The target was a helix-turn-helix domain-containing protein from Sphingomonadales.

Target sequence: MPSPNRTEHLRGQDRRPTVEPITMRVPDACRYLGIGRSTLYVLIAKGEVEIIKLGSSTLVLTASLRRLVDGRREPRGGLVEGDD

Starting antibody Fv, with heavy (HC) and light (LC) chains each numbered sequentially: VH: QVQLQESGPGLVKPSETLSLTCSVSGGYVRYNRWTWIRQPPGKGLEWVGYIKNGRETEYNPSLKSRITISVAPSKNHFSLELTSMTAADTAVYYCARLSVAFGNDGSYWGQGTLVTVSS VL: DIVMTQSPVSLPVTPGEPASISCNSSQSLYFGFGINVLDWYLQKPGQSPKLMIYLVSNRAFGVPDRFSGSGSGTDFTLKISRVEAEDVGVYYCMQSLQTPYTFGPGTRVDIK

Modelled complex:
Amino acid sequence: MPSPNRTEHLRGQDRRPTVEPITMRVPDACRYLGIGRSTLYVLIAKGEVEIIKLGSSTLVLTASLRRLVDGRREPRGGLVEGDD
Amino acid sequence: QVQLQESGPGLVKPSETLSLTCSVSGGYVRYNRWTWIRQPPGKGLEWVGYIKNGRETEYNPSLKSRITISVAPSKNHFSLELTSMTAADTAVYYCARLSVAFGNDGSYWGQGTLVTVSS
Amino acid sequence: DIVMTQSPVSLPVTPGEPASISCNSSQSLYFGFGINVLDWYLQKPGQSPKLMIYLVSNRAFGVPDRFSGSGSGTDFTLKISRVEAEDVGVYYCMQSLQTPYTFGPGTRVDIK
Repeated sequence: MPSPNRTEHLRGQDRRPTVEPITMRVPDACRYLGIGRSTLYVLIAKGEVEIIKLGSSTLVLTASLRRLVDGRREPRGGLVEGDD
Repeated sequence: QVQLQESGPGLVKPSETLSLTCSVSGGYVRYNRWTWIRQPPGKGLEWVGYIKNGRETEYNPSLKSRITISVAPSKNHFSLELTSMTAADTAVYYCARLSVAFGNDGSYWGQGTLVTVSS
Repeated sequence: DIVMTQSPVSLPVTPGEPASISCNSSQSLYFGFGINVLDWYLQKPGQSPKLMIYLVSNRAFGVPDRFSGSGSGTDFTLKISRVEAEDVGVYYCMQSLQTPYTFGPGTRVDIK
């Protein structure tokens, strides 16, 4: 798996860039942050993590998860991606 | 540890604009939700509004046309402007971050600054 | 707007005795997922408010276990099992389910 791998499946190596999903389901959001479900619900309820409803599904906005993490990173030169 | 401190004039003339600044350390004003709350002397707490993620504002409808909340990311400050001040606006003004983080964080409040509107 | 009410207005207590404060909201504070968005703050004389309990029943960092919260929907209670002198001040409930965020009018706890 560590090979520098592109389109191998098609014409050798198919390593198209992974598109980060705009939203994810609650279990995926828990895995993405490495936290439990109850902690995620607290974050949602307090507005730290954002959701939308699409039909009966609860979907977590990926950008809100990244902003949560970025807002809590310890400052180091050049490491904060959201740094303006 | 997030720390907040209000600064600004303690005395404002009627009809003039209040301008308060909150300096933030231990966090970044471009992220999260930064809130203004006020308390008239001897009375309860009133939510004024917030700015979220450096751009999304919500204001108390009772004050909405008079409020502007903004960030200055380079100074790591956020600010409150409240126009057309009257005696009813005399209060202690607090800046705060009310979000709960990961079970061991509480909300963070500045010490408050008294603003008196004198006739 | 969600109107918050509290009772009693003033609560004189004897040290070591229990205290109970009620908070009522004009609309349900239920967010979903078993969560009601109701917090409790203590404002000691001359100080800024300090978060005591978040989301009904969770103690904030450093808050002694003699403080507990309960309730759901529109009715909530803060209890202090044995009041100490350091517990004196005004207790506010607050909802942050929807804007404008609103506080209860406060309950003053004093040692008698």

All structures and effects described here were predicted by computation and evaluated at the interface, not measured.

## Round 1

For HC F102W with LC F31P, F33L and L55Y, the model expected binding to fall. HC Phe102 had rested against target Thr39, Leu43 and Arg72, while the LC residues covered Tyr41, Val42 and their neighbors. The variant could not be placed reliably, perhaps because so much nonpolar surface was reshaped at once.

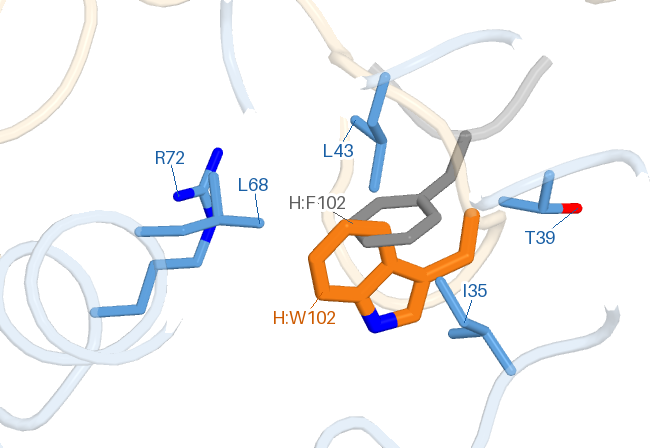
HC F102W near target Thr39, Leu43 and Arg72, with the old side chain gray, the new one orange and target residues blue. Only one of the repeated predictions is pictured each time, with dashes for its possible hydrogen bonds; a bond that most other predictions lack is treated as absent in the text.

## Round 2

The binder with HC R30T, Y31N and S99N plus LC L55E was predicted to underperform the parent sequence badly. HC Tyr31 had lain against target Asp70 and Gly71, and HC Ser99 had hydrogen-bonded to Glu48. No dependable complex emerged, although a charge at LC 55 plausibly suited target Val42 poorly.

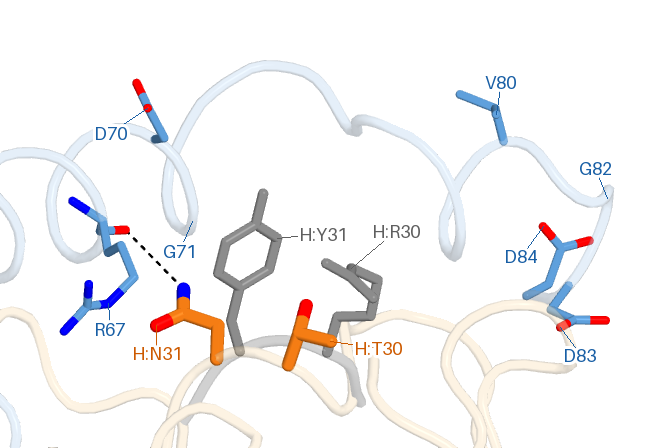
HC Y31N and R30T near target Asp70, Gly71 and Gly82.

## Round 3

Introducing HC Y28S, N53I, L98V and S99R sharply lowered predicted affinity, leaving the binding orientation uncertain. HC Tyr28 had contacted target Pro75, and HC Asn53 had met Arg67. Losing the ring, or crowding the small HC Ser99 site with arginine, may have contributed.

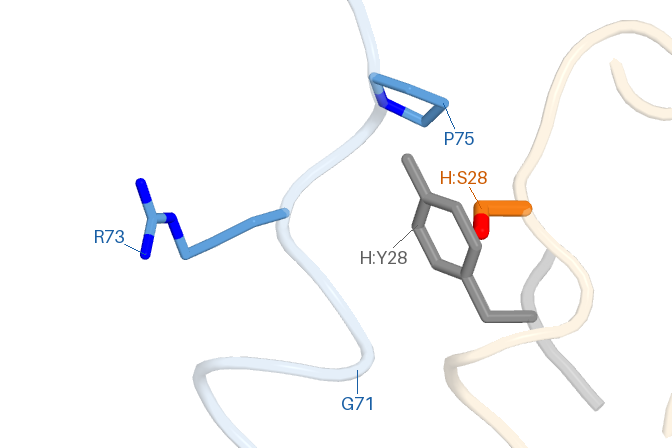
HC Y28S near target Gly71, Arg73 and Pro75.

## Round 4

For LC F31I, F33N and V37M, the model expected binding to fall steeply. LC Phe31 had covered target Ile44 and Ala45, and LC Phe33 had covered Tyr41 and Thr58. No reliable arrangement was found, suggesting that this hydrophobic patch favored broad aromatic rings.

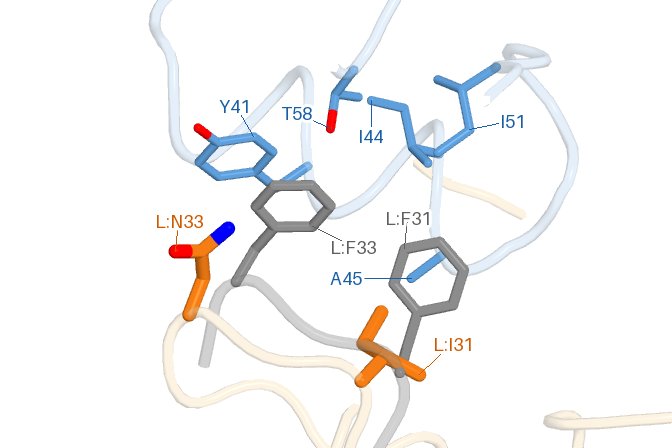
LC F31I and F33N, overlaid on the parent's pose, near target Tyr41, Ile44 and Ala45.

## Round 5

The binder with HC Y31V and N53S plus LC F33Y underperformed the parent sequence in the prediction. HC Val31 still met target Asp70 and Gly71, HC Ser53 gained a hydrogen bond to Arg67, and LC Tyr33 traded Thr58 for a hydrogen bond to Lys53. However, HC Arg55 now approached target Arg67, and repulsion may have offset these gains.

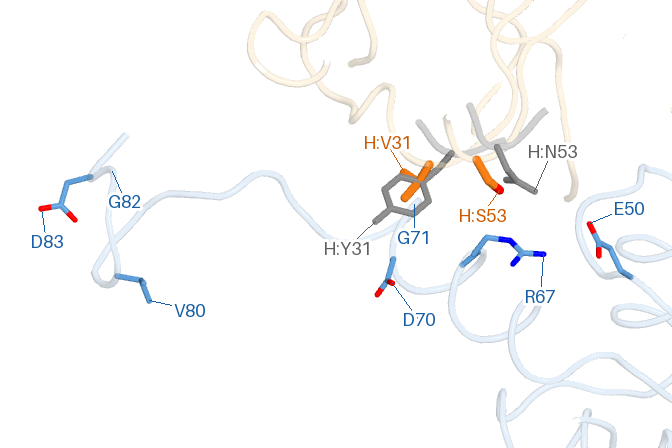
HC Y31V and N53S near target Arg67, Asp70 and Gly71.

## Round 6

Introducing HC Y31R and S99H with LC V37D greatly lowered predicted affinity. The replacements removed the ring beside target Gly71, enlarged the partner of Glu48 and put a charge where valine had grazed Ala45. Without a trustworthy structure, the cause remained unresolved.

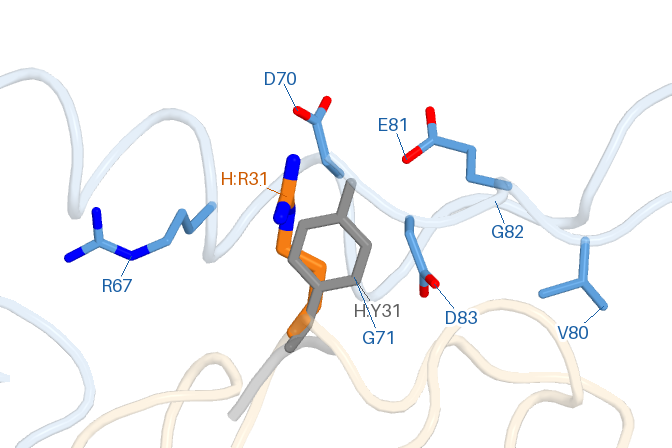
HC Y31R near target Arg67, Asp70 and Gly71.

## Round 7

For HC R33H and F102Y with LC G32E, the model expected binding to rise. LC Glu32 formed a salt bridge with target Lys53, where glycine had offered no lasting contact. HC His33 settled against Gly47, replacing a positive side chain near Lys46, while HC Tyr102 kept Thr39 but lost Leu43 and Arg72. Better charge matching was a plausible explanation, and this variant became the parent sequence.

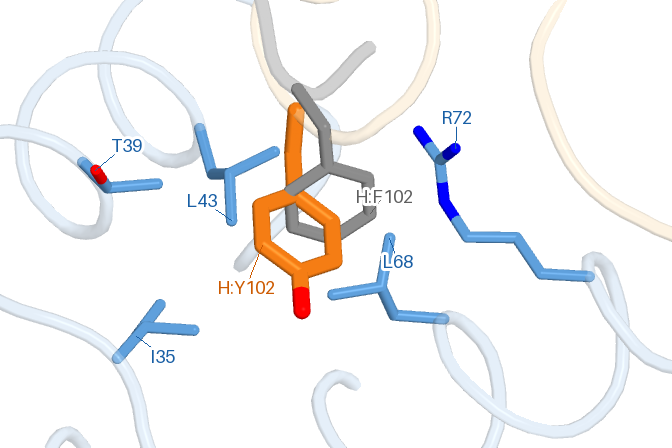
HC F102Y near target Thr39, Leu43 and Arg72.

## Round 8

The binder with LC I35L, L55G and S96N was predicted to fall far short of the parent sequence. LC Ile35 had fitted against target Tyr41 and Ala45, and LC Leu55 against Val42 and Lys46. The complex was too uncertain to interpret, though glycine probably left Val42 uncovered.

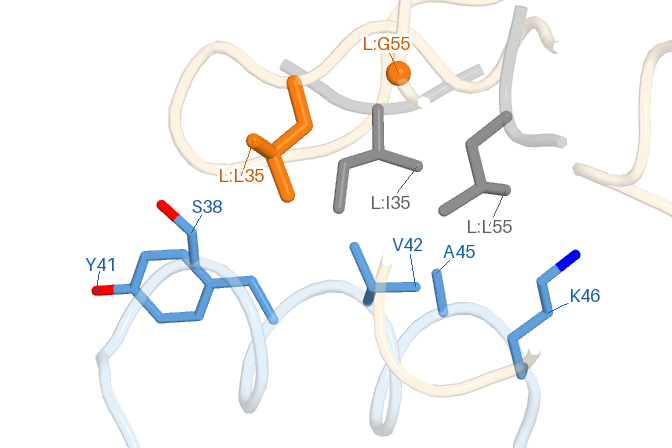
LC I35L and L55G near target Tyr41, Val42, Ala45 and Lys46.

## Round 9

Introducing HC Y28S, H33K, R55V and Y102F lowered predicted affinity. HC Ser28 lost tyrosine's faint contacts, HC Lys33 exchanged packing at target Gly47 for a hydrogen bond to the Lys46 backbone, and HC 55 stayed unengaged. HC Phe102 added target Ile35 and Leu43, so the contacts did not readily explain the decline.

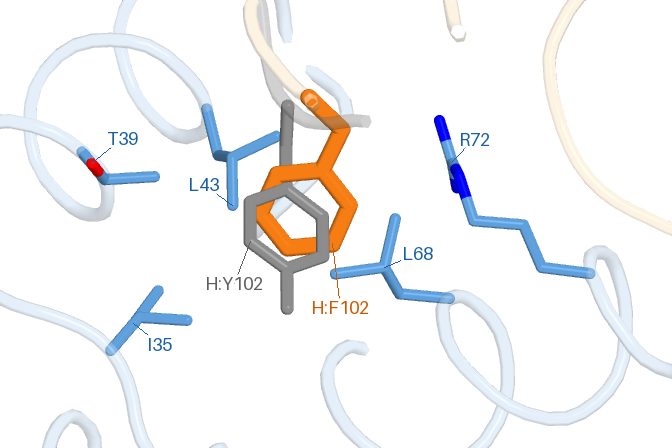
HC Y102F near target Ile35, Thr39 and Leu43.

## Round 10

For LC L55I alone, the model expected binding to rise. Isoleucine touched target Val42 and Lys46, as leucine had, but the binder shifted. HC Tyr28 reached Gly71, HC Asn32 hydrogen-bonded to Glu48 and HC Asn76 met Val80, while HC Tyr102 left Thr39. Branching nearer the backbone apparently seated the whole interface better, and the replacement entered the parent sequence.

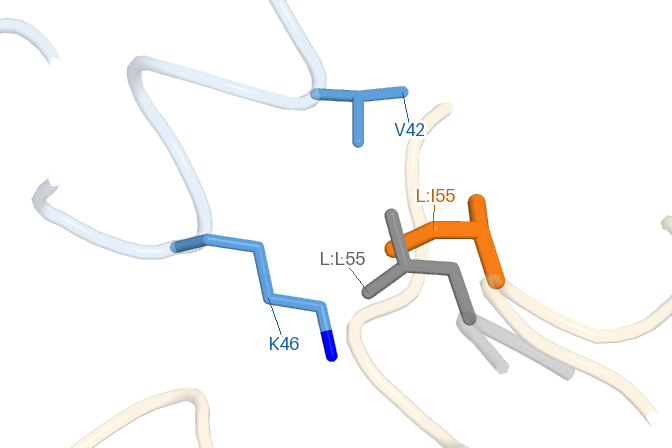
LC L55I beside target Val42 and Lys46.

## Round 11

The binder with HC H33K and Y102F plus LC I55L underperformed the parent sequence by a wide predicted margin. HC Lys33 gave up histidine's hydrogen bond to target Glu48. HC Phe102, lacking a hydroxyl, lost the bond to the target Leu33 backbone, and LC Leu55 lost Lys46. Given round 10, the return to leucine probably contributed.

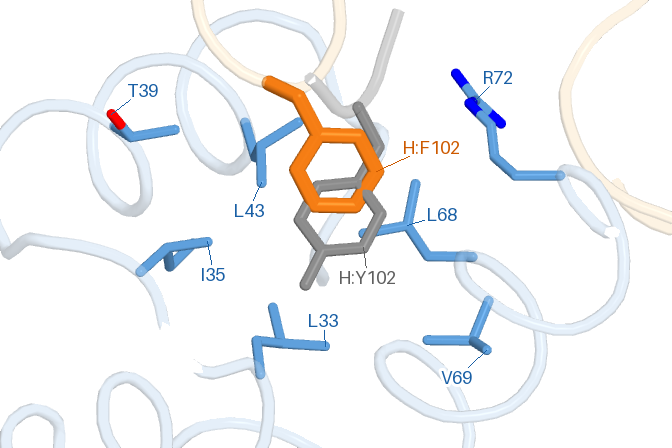
HC Y102F near target Leu33, Ile35, Leu68 and Arg72.

## Round 12

Introducing HC G26L, Y31F and Y102R with LC D39S markedly lowered predicted affinity, and no credible complex resulted. LC Asp39 had formed a salt bridge with target Lys46 that serine could not replace. HC Tyr102 had sat among target Leu33, Ile35, Leu68 and Arg72, probably a poor setting for a positive charge.

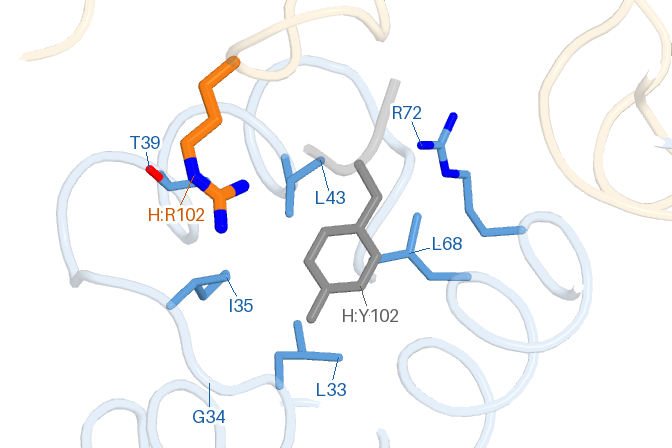
HC Y102R, overlaid on the parent's pose, near target Leu33, Ile35, Leu68 and Arg72.

## Round 13

For HC Y28N and A101L with LC E32K, the model expected binding to hold. LC Lys32 lost the salt bridge to target Lys53, but HC Leu101 reached Leu43 and Arg72, and HC Asn28 made a backbone hydrogen bond with Gly71. Gains and losses may have cancelled, and the parent sequence was retained.

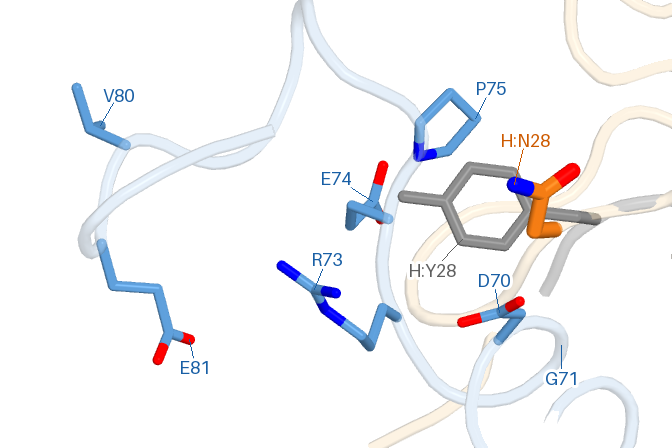
HC Y28N near target Gly71, Arg73 and Pro75.

## Round 14

The binder with HC G27D and S99N plus LC F33L was predicted to trail the parent sequence by far. HC Asn99 lost serine's hydrogen bond to target Glu48, as did the unchanged HC Asn32. HC Asp27 only brushed Gly71, and LC Leu33 kept Arg37 and Tyr41 but lost Ser38. Disruption around Glu48 was one likely cost.

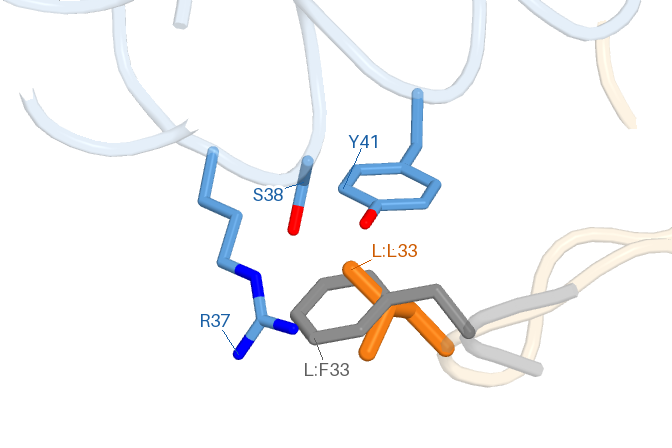
LC F33L near target Arg37, Ser38 and Tyr41.

## Round 15

Introducing HC H33K alone kept predicted affinity about level. Lysine bonded to the target Lys46 backbone in place of histidine's contacts with Gly47 and Glu48, apparently an even trade. This suggested that the other replacements had driven the declines in rounds 9 and 11. The parent sequence kept histidine.

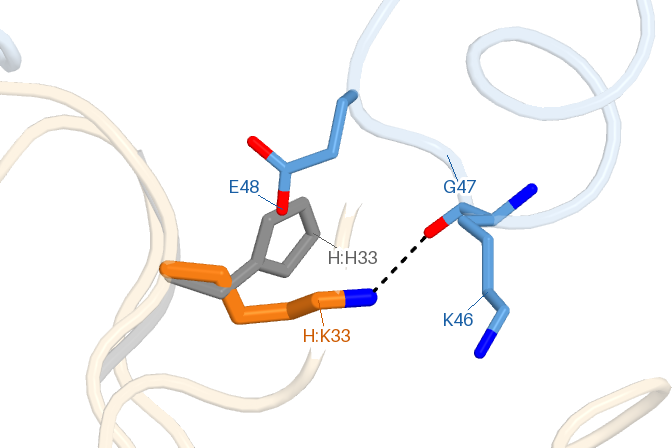
HC H33K near target Lys46, Gly47 and Glu48.

## Round 16

For HC A101I and Y102V with LC S96K, the model expected binding to drop sharply and gave no reliable placement. LC Ser96 had hydrogen-bonded to target Lys46, which lysine would probably repel. Valine also lacked the reach and hydroxyl of HC Tyr102.

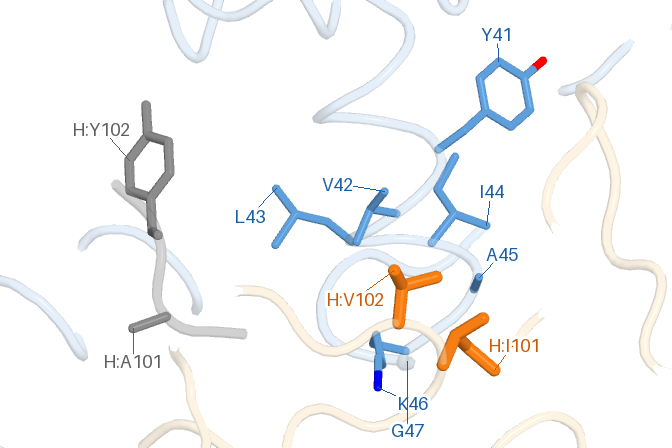
HC Y102V and A101I, overlaid on the parent's pose, with target Val42, Leu43 and Lys46.

## Round 17

The binder with HC S99R plus LC F31L and D39S greatly underperformed the parent sequence in the prediction. It adopted a different orientation, with HC Arg99 bonding to the target Ala45 backbone instead of Glu48. LC Leu31 and Ser39 lost their hold on Ile44, Ala45 and Lys46, suggesting that the original side chains had helped anchor the binder.

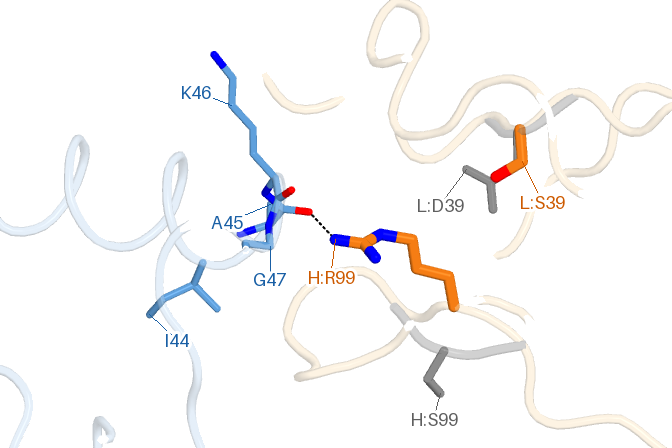
HC S99R and LC D39S near target Ile44, Ala45 and Lys46, with the parent overlaid on the new pose.

## Round 18

Introducing HC G26Y, Y28F, N32S and E56N raised predicted affinity, and all were carried forward. HC Asn56 removed a negative charge near target Glu50, plausibly relieving repulsion. HC Ser32 preserved the hydrogen bond to Glu48, HC Phe28 kept Gly71 and Pro75, and HC Tyr26 grazed Pro75. The gain came despite HC Tyr102 losing target Leu33 and Ile35, and no single replacement could be credited.

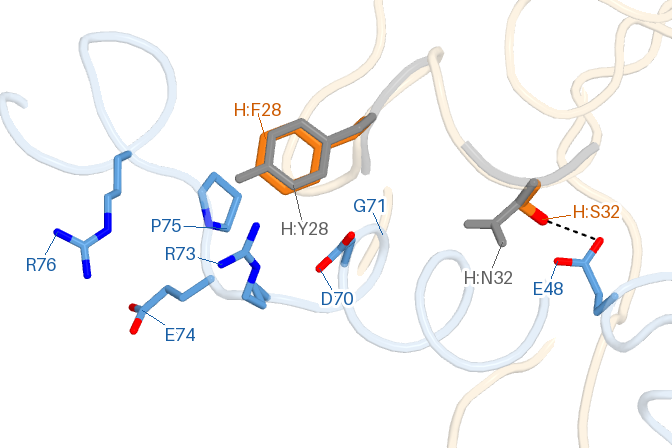
HC Y28F and N32S near target Glu48, Gly71 and Pro75.

## What the predictions favored

The best design combined the replacements from rounds 7, 10 and 18. It was predicted to bind far better than the starting antibody, with moderate confidence in its interface.

Final sequence: VH: QVQLQESGPGLVKPSETLSLTCSVSYGFVRYSHWTWIRQPPGKGLEWVGYIKNGRNTEYNPSLKSRITISVAPSKNHFSLELTSMTAADTAVYYCARLSVAYGNDGSYWGQGTLVTVSS VL: DIVMTQSPVSLPVTPGEPASISCNSSQSLYFEFGINVLDWYLQKPGQSPKLMIYIVSNRAFGVPDRFSGSGSGTDFTLKISRVEAEDVGVYYCMQSLQTPYTFGPGTRVDIK

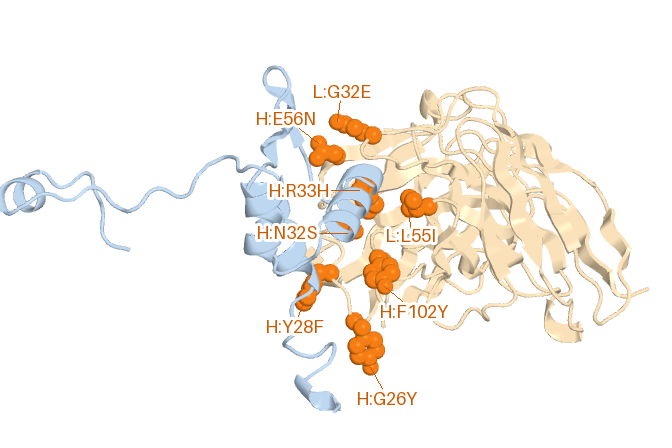
The final complex, with the target pale blue, the binder pale orange and side chains that differ from the start as orange spheres.

The predictions favored nonpolar cover for the target helix bearing Tyr41, Val42, Ile44 and Ala45, supplied by phenylalanines at LC 31 and 33 and isoleucines at LC 35 and 55. Only LC Ile55 was shown to help in isolation. On the heavy chain, the rings of HC Phe28 and Tyr31 covered target Gly71, Pro75 and Arg67.

Around these patches, the predictions favored complementary polar partners: LC Asp39 and Ser96 for target Lys46, LC Glu32 for Lys53, HC Lys52 for Glu50, HC Asp105 for Arg72, and HC Ser32 and His33 for Glu48. Lysine was also tolerated at HC 33, and the best design had a neutral residue at HC 56.

Changes to avoid, though tested only in combinations, included enlarging HC Ser99, removing LC Asp39, stripping the rings from LC 31 and 33 or HC 31 and 102, and placing like charges beside target Lys46 or Arg67.